Reshaping a nanobody against a sigma 54-interacting transcriptional regulator

The target, a sigma 54-interacting transcriptional regulator from Enterobacteriaceae: LNVLISGETGTGKELVAKAIHEASPRAVNPLVYLNCAALPESVAESELFGHVKGAVTGAISNRSGKFEMADNGTLFLDEIGELSLALQAKLLRVLQYGDIQRVGDDRSLRVDVRVLAAT

The starting nanobody, numbered sequentially along its chain: EVQLVESGGGLVQAGGSLRLSCVASGIIFGDGANAWYRQPPGNERDWVATISDSGTASADSVKGRFTVSRDNAKNTLYLQMNSLEPEDTATYYCWDTYERIWGQGTLVTVSS

This is the structural model for those sequences.
């Protein structure tokens, strides 16, 4: 079940996210962090979903995204409001259907990820 | 037809080392993420380490002691386990993210 964490800026939200993960059935599985405010918007999609070689300027190799690294576990997205509305919509579709596509790839990859989001 | 087969488990004394292997058939490693999990006796399956195009990650309990690697030419995932502790006793499983399949497991027993 996905969770929104609300509160002031600071390290407390990461500790709450860790506590939620450790209290959950996924406690023994990966916990992956991504701070959305720390990313240039141009790279944020690739960080989340990965890309295939040649998909964007500068993509000299395939790259796995954070959703792939968090499979079977939990992905904590801090400052989720910093994502563009287009990326937020894409994220909602991933939460709804459980599939991702690497940038530049038409094939879907199934993931099982619990998302914790913070503002 | 898709199959992951782990090997290299066994009995080892605390402080010792083992290298686990997972050979894939019917699929090719290297397109996605591959992982090791372990199931201690009477407990749930725990994540150990993951390797992908983006690098590696490990559970805090094994960080610094276990190293995951992949040899795509041999279609094989490895787990180098050093400084083994009795708490590392478990059946170790290979996982493939694209096919979402497990291997059959290999038992590691660490005696004190």
């Amino acid at each position: 079940l996905n969770v929104l964490i609300s509160g002031e800026t600071g390290t407390g939200k990461e500790l709450v996210a860790k506590a939620i993960h450790e209290a959950s059935p996924r406690a023994v599985n990966p916990l992956v962090y991504l701070n959305c405010a720390a990313l240039p918007e141009s790279v944020a999609e690739s960080e989340l979903f990965g890309h295939v070689k040649g998909a964007v300027t500068g993509a000299i190799s395939n790259r796995s995204g954070k959703f792939e690294m968090a499979d079977n576990g939990t992905l904590f997205l801090d400052e989720i409001g910093e994502l563009s509305l287009a990326l937020q919509a894409k994220l909602l579709r991933v939460l709804q259907y459980g599939d991702i596509q690497r940038v530049g790839d038409d094939r879907s990859l199934r993931v099982d990820v619990r998302v914790l989001a913070a503002t | 037809e898709v199959q992951l087969v782990e090997s290299g488990g066994g009995l080892v004394q605390a402080g010792g080392s083992l290298r686990l292997s997972c050979v894939a058939s019917g699929i090719i490693f290297g397109d996605g993420a591959n992982a090791w999990y372990r199931q201690p006796p009477g407990n749930e399956r725990d994540w150990v380490a993951t390797i992908s195009d983006s690098g590696t990650a490990s559970a805090d309990s094994v960080k610094g002691r276990f190293t995951v690697s992949r040899d795509n030419a041999k279609n094989t995932l490895y787990l180098q386990m050093n400084s083994l502790e009795p708490e590392d006793t478990a059946t170790y499983y290979c996982w493939d993210t694209y096919e979402r399949i497990w291997g059959q497991g290999t038992l590691v027993t660490v005696s004190s």

All structures and changes in binding described here are computed, and none has been checked by measurement.

Round 1. With the starting nanobody as the baseline, what does W95L+R100E do in CDR3?

Prediction: It greatly destabilizes the complex. The binder's Arg100 forms a salt bridge with target Asp71 and hydrogen bonds to Asn72 and the Arg110 backbone, while Trp95 only grazes the target. The variant has no reliable pose. Glutamate probably repels Asp71, though losing the tryptophan may also matter.

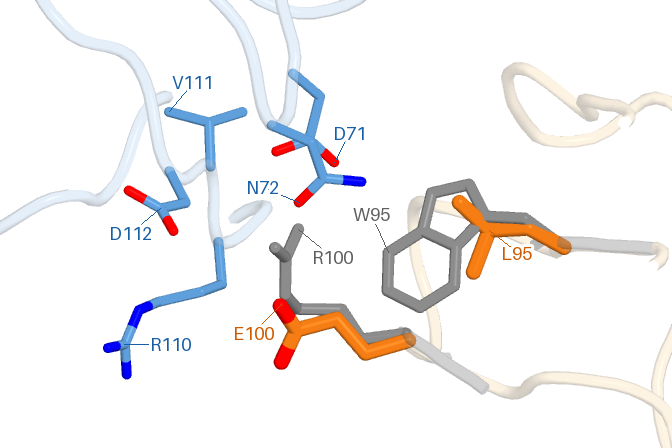
R100E+W95L, laid onto the baseline pose near target Asp71, Asn72 and Arg110, with old side chains gray, new ones orange and target residues blue. Throughout, dashed lines are the polar contacts of just the one model drawn; some don't hold up in repeat predictions, and the text doesn't count them.

Round 2. How does D31I+S52G+G55A, spanning CDR1 and CDR2, compare?

Prediction: Binding is greatly improved, and this becomes the baseline. Ile31 keeps the backbone hydrogen bond to target Arg102 and adds packing against Arg107, whose aliphatic stem may suit a hydrophobic partner. Gly52 and Ala55 only brush target Met69. The binder's Ala33 and Asp53 gain hydrogen bonds to target Glu68 and Ser64, respectively, while Ser54 loses its bond to Ser64. No replacement can be credited alone.

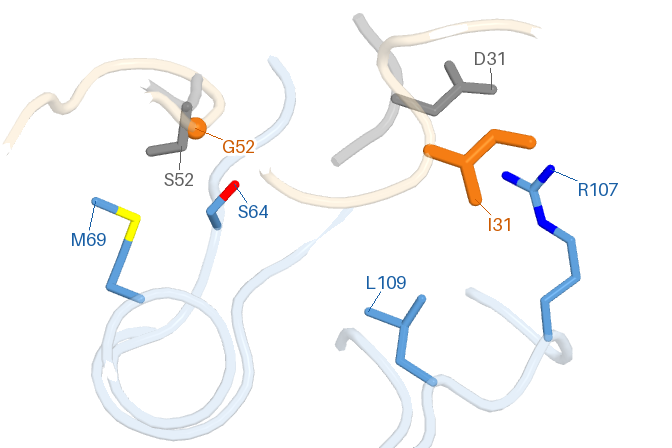
D31I+S52G with target Ser64, Met69, Arg107 and Leu109.

Round 3. What follows from G30E in CDR1 together with S54W+A57Y in CDR2?

Prediction: The variant binds far worse. Trp54 and Tyr57 turn slight contacts into packing and hydrogen bonds around target Arg63, Lys66 and Met69, while Glu30 remains peripheral. However, the binder's Ile31 loses its packing on target Arg107, and Ala33 its bond to Glu68. The added bulk may shift the nanobody at CDR1's expense.

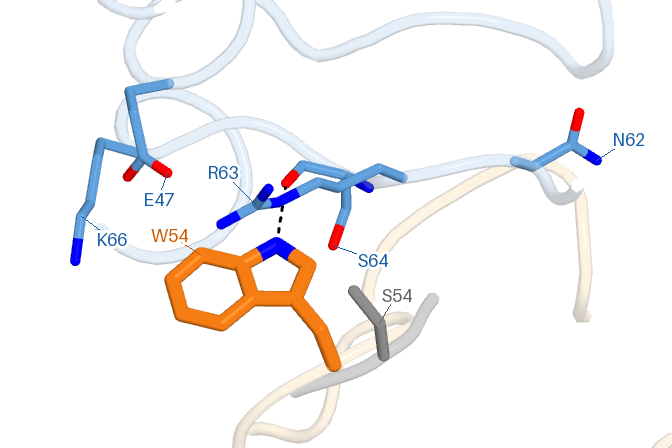
S54W with target Asn62, Arg63, Ser64 and Lys66.

Round 4. What happens with A33R+A55W?

Prediction: Binding is sharply reduced. In the baseline, CDR1's Ala33 rests against target Glu68, and CDR2's Ala55 skims Met69. Arginine could in principle pair with Glu68, but no dependable pose emerges. One or both large side chains may lack room.

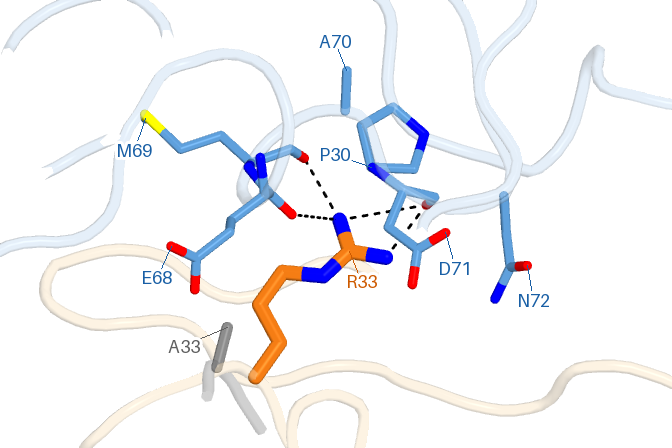
A33R with target Glu68, Met69 and Asp71.

Round 5. How does the nanobody respond to D53E+W95N+R100Y?

Prediction: The complex is strongly destabilized. CDR2's Asp53 forms a salt bridge with target Arg102 and lies against Asn62 and Arg63. Glutamate keeps that charge but lengthens the reach, tyrosine cannot reproduce Arg100's salt bridge to target Asp71, and Asn95 removes an aromatic ring. With the pose uncertain, these effects cannot be separated.

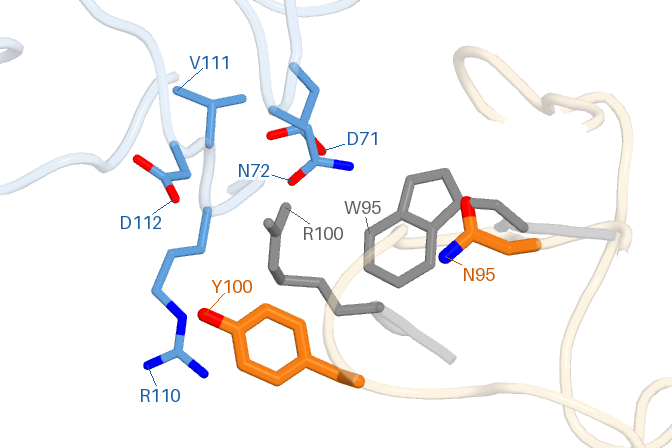
R100Y+W95N, laid onto the baseline pose near target Asp71, Asn72 and Arg110.

Round 6. What is the effect of S54W+Y98V?

Prediction: It diminishes binding substantially. Trp54 packs against target Arg63 and Ser64, but Val98 in CDR3 scarcely reaches Leu109, which the tyrosine covered. As in round 3, the binder's Ile31 loses its packing on target Arg107. The new contacts apparently do not repay these losses.

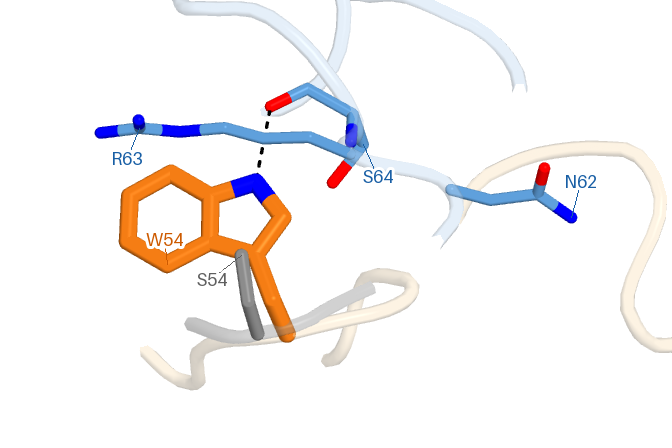
S54W with target Asn62, Arg63 and Ser64.

Round 7. How does T50D+T56H fare in CDR2?

Prediction: Binding is much reduced. The binder's Thr50 packs against target Met69, and Thr56 touches it lightly. The variant cannot be placed with confidence, but a charged aspartate is plausibly a poor neighbor for this nonpolar side chain.

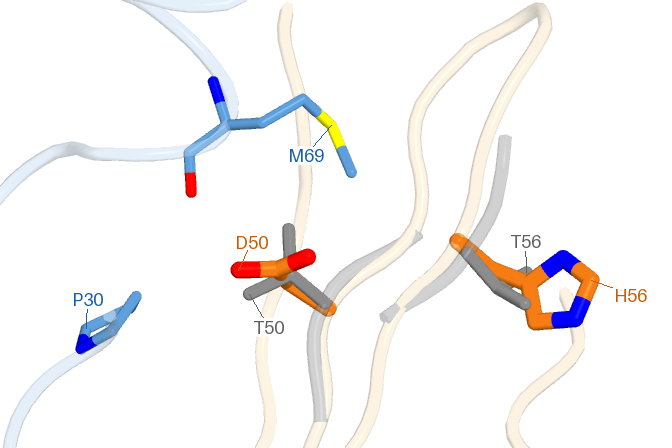
T50D+T56H, laid onto the baseline pose near target Pro30 and Met69.

Round 8. What does A33Q+Y98V do?

Prediction: This pair binds much worse. Glutamine enlarges the residue facing target Glu68, and valine shortens the one facing Leu109. No trustworthy pose results, so crowding at one site and lost packing at the other are only possible explanations.

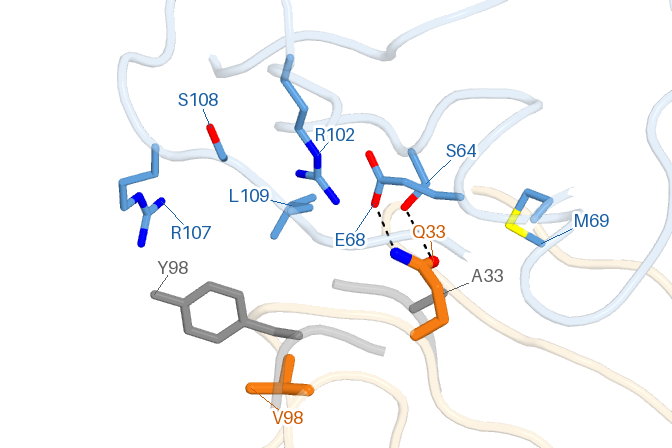
A33Q+Y98V with target Glu68, Met69, Arg107 and Leu109.

Round 9. What comes of D53L+Y98E?

Prediction: The replacements greatly destabilize the complex. Leucine cannot form Asp53's salt bridge with target Arg102, and glutamate puts a charge where Tyr98 meets hydrophobic target Leu109. Both look like chemical mismatches, although the model settles on no clear pose.

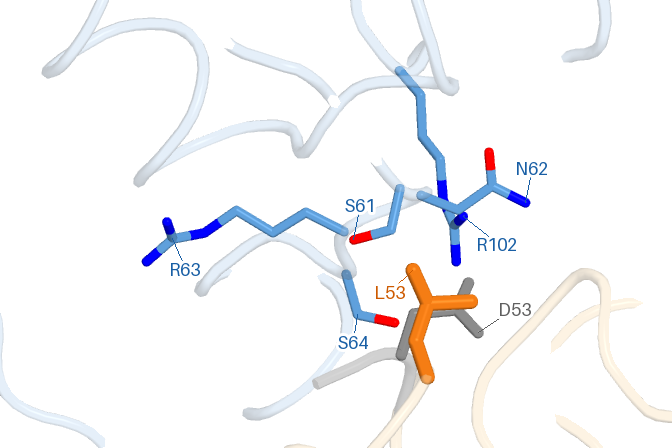
D53L, laid onto the baseline pose near target Asn62, Arg63, Ser64 and Arg102.

Round 10. How does I31V+D53L+A55V compare with the baseline?

Prediction: Binding falls steeply. Leu53 packs against target Asn62, Arg63, Ser64 and Arg102, but the salt bridge is gone. Val55 packs on target Met69, while the shorter Val31 no longer packs on Arg107. Hydrophobic contact seems a poor substitute for charge pairing at position 53, though the other replacements may contribute.

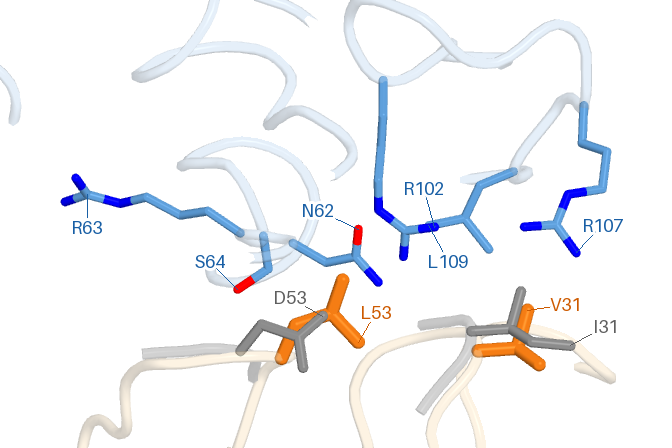
D53L+I31V with target Asn62, Arg63, Arg102 and Arg107.

Round 11. What is the result of I31L+T50A?

Prediction: The nanobody binds far worse. Leucine changes the branching of the side chain against target Arg107, and alanine trims the one against Met69. Either could loosen the fit, but there is no reliable pose to show which.

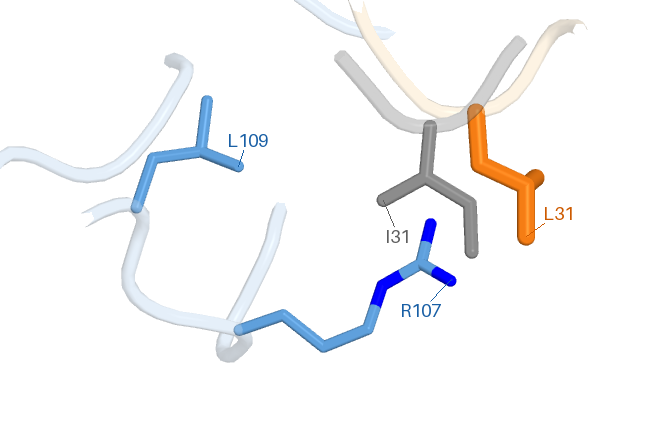
I31L, laid onto the baseline pose near target Arg107 and Leu109.

Round 12. What about D53Y+Y98A+R100T?

Prediction: Binding is severely diminished. These replacements remove the charges paired with target Arg102 and Asp71, along with the ring against Leu109. The pose becomes uncertain, plausibly because several anchors disappear together.

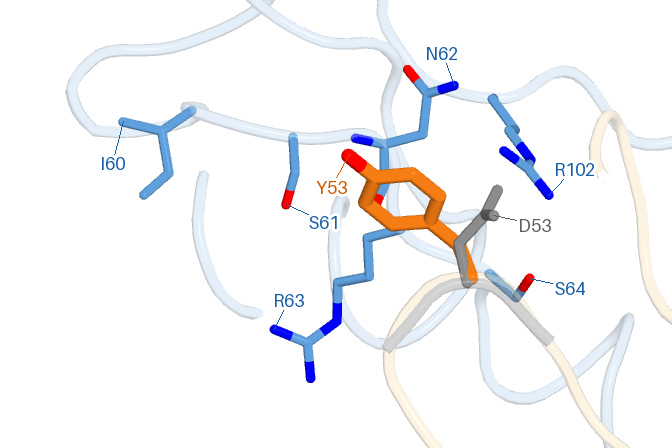
D53Y, laid onto the baseline pose near target Asn62, Arg63 and Arg102.

Round 13. What do I28S in CDR1 and T97S in CDR3 do together?

Prediction: They boost binding, and the variant becomes the baseline. Neither Ile28 nor Ser28 has a steady target contact. Ser97 only grazes target Asp71, where threonine packed, and the binder's Ala33 loses its bond and packing with Glu68. In this model, Ser54 hydrogen bonds to the target's Asn62 backbone and Ala55 packs on Met69. The contacts do not clearly explain the gain.

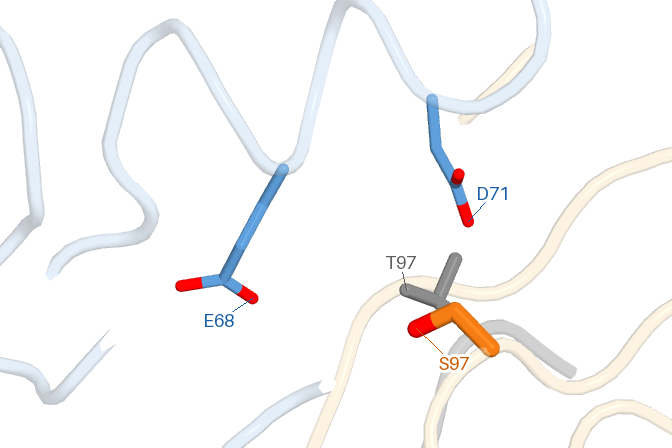
T97S with target Glu68 and Asp71.

Round 14. How does this baseline respond to A33K+T56L?

Prediction: Binding is greatly reduced. Lys33 packs against target Glu68, Met69 and Asp71, where alanine only brushed Glu68, yet forms no salt bridge. Leu56 stays marginal to Met69, and the binder's Glu44 loses its packing on target Val28. Together with the arginine and glutamine variants, this suggests that position 33 suits a small residue.

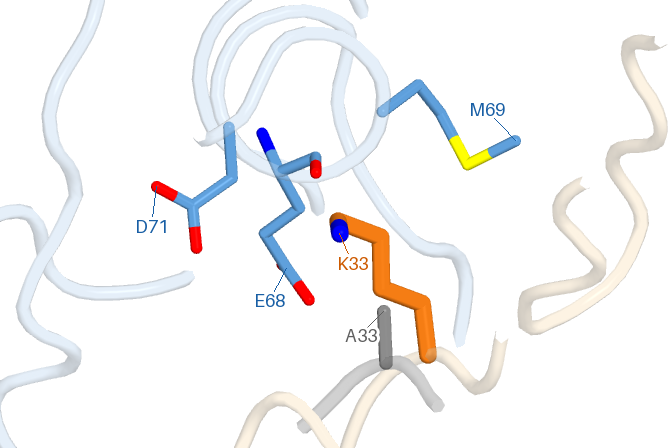
A33K with target Glu68, Met69 and Asp71.

Round 15. What changes with I31V+S97V?

Prediction: The variant binds worse. Val31 makes a backbone hydrogen bond to target Arg102, which Ile31 only grazes in this baseline, and Val97 packs on Asp71. In CDR2, however, Ser54 loses its bond to target Asn62 and Ala55 its packing on Met69. Gains in one loop may be costing another its fit.

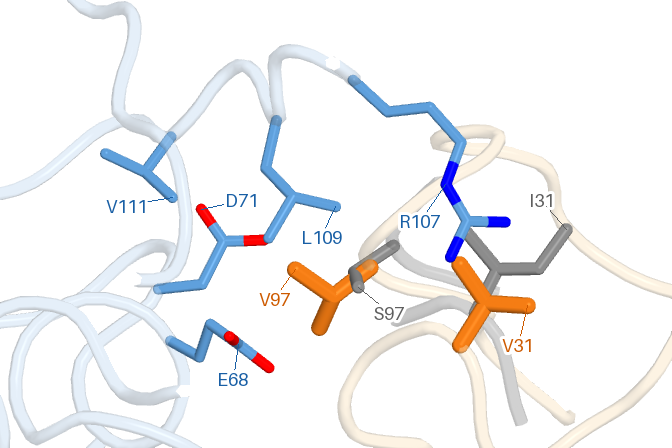
I31V+S97V with target Asp71, Arg107 and Leu109.

Round 16. What is the effect of G52N+S54T+R100E?

Prediction: The complex is heavily destabilized. Asn52 adds bulk near target Ser64 and Met69, Thr54 adds a branch beside Asn62 and Arg63, and Glu100 reverses the charge facing Asp71. As in round 1, no credible pose forms, making the shared charge reversal a likely contributor.

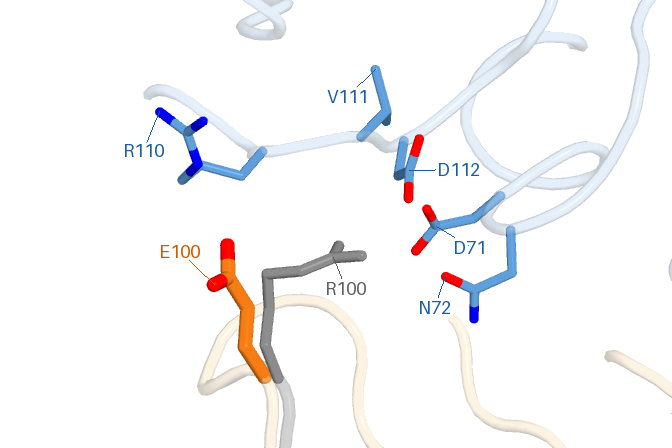
R100E, laid onto the baseline pose near target Asp71, Asn72 and Arg110.

Round 17. How does A55L+R100H fare?

Prediction: Binding is far weaker. Leu55 packs on target Met69, as alanine does. His100 retains the contacts with target Arg110 but loses the Asp71 salt bridge and the Asn72 hydrogen bond. Being shorter and mostly neutral, histidine probably cannot stand in for arginine.

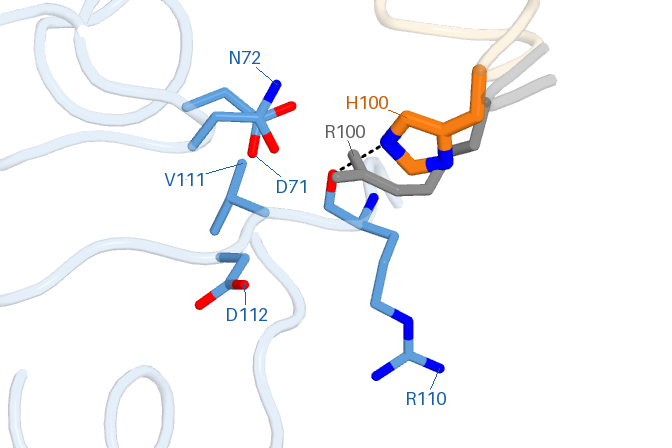
R100H with target Asp71, Asn72 and Arg110.

Round 18. What does F29L+R100K do?

Prediction: It diminishes binding by a wide margin. Lys100 keeps the salt bridge to target Asp71 and the contacts with Arg110, but loses the hydrogen bond to Asn72. Arginine's branched guanidinium group may be needed to reach all these partners. Position 29 has no steady target contact before or after, yet could affect CDR1's shape, so lysine cannot be blamed alone.

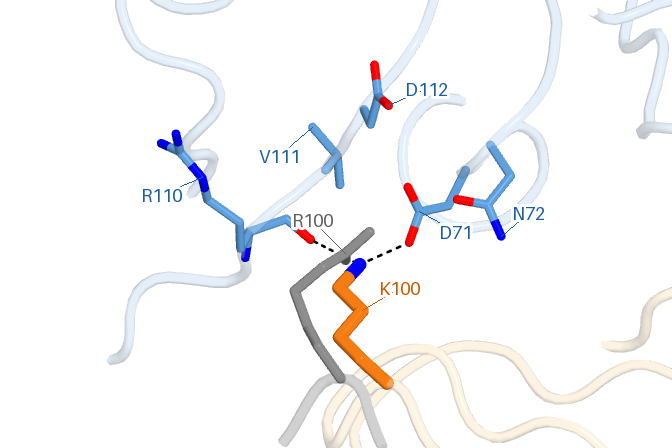
R100K with target Asp71, Asn72 and Arg110.

The best design is the round 13 baseline, which carries I28S+D31I+S52G+G55A+T97S. It has a confidently modelled interface and is predicted to bind far better than the starting nanobody.

Its sequence: EVQLVESGGGLVQAGGSLRLSCVASGISFGIGANAWYRQPPGNERDWVATIGDSATASADSVKGRFTVSRDNAKNTLYLQMNSLEPEDTATYYCWDSYERIWGQGTLVTVSS

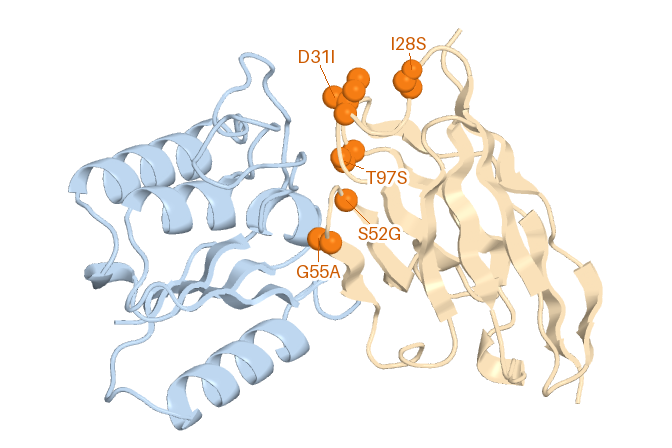
The final complex, with the target pale blue, the binder pale orange and the side chains that differ from the start as orange spheres.

For this target, the predictions favor a binder with complementary charges in CDR2 and CDR3. Asp53 pairs with target Arg102, while Arg100 pairs with Asp71 and hydrogen bonds to Asn72 and the Arg110 backbone. Around them, the binder's Tyr98 supplies an aromatic ring against target Leu109, and the compact Thr50 and Ala55 meet Met69. The framework, unchanged throughout, also takes part: Tyr37 hydrogen bonds to target Asn72, Glu44 and Asp46 lie against Val28, and Trp47 contacts Val28, Asn29 and Pro30.

The predictions also favor isoleucine at binder position 31 and small residues at 33, 52, 54, 55 and 97. They argue against enlarging those small residues, replacing Asp53 or Arg100 even with the same charge, shrinking Tyr98, or putting a charge at 50 or 98. Because every replacement came with others, these preferences are inferences, but added contact alone often fails to improve predicted binding.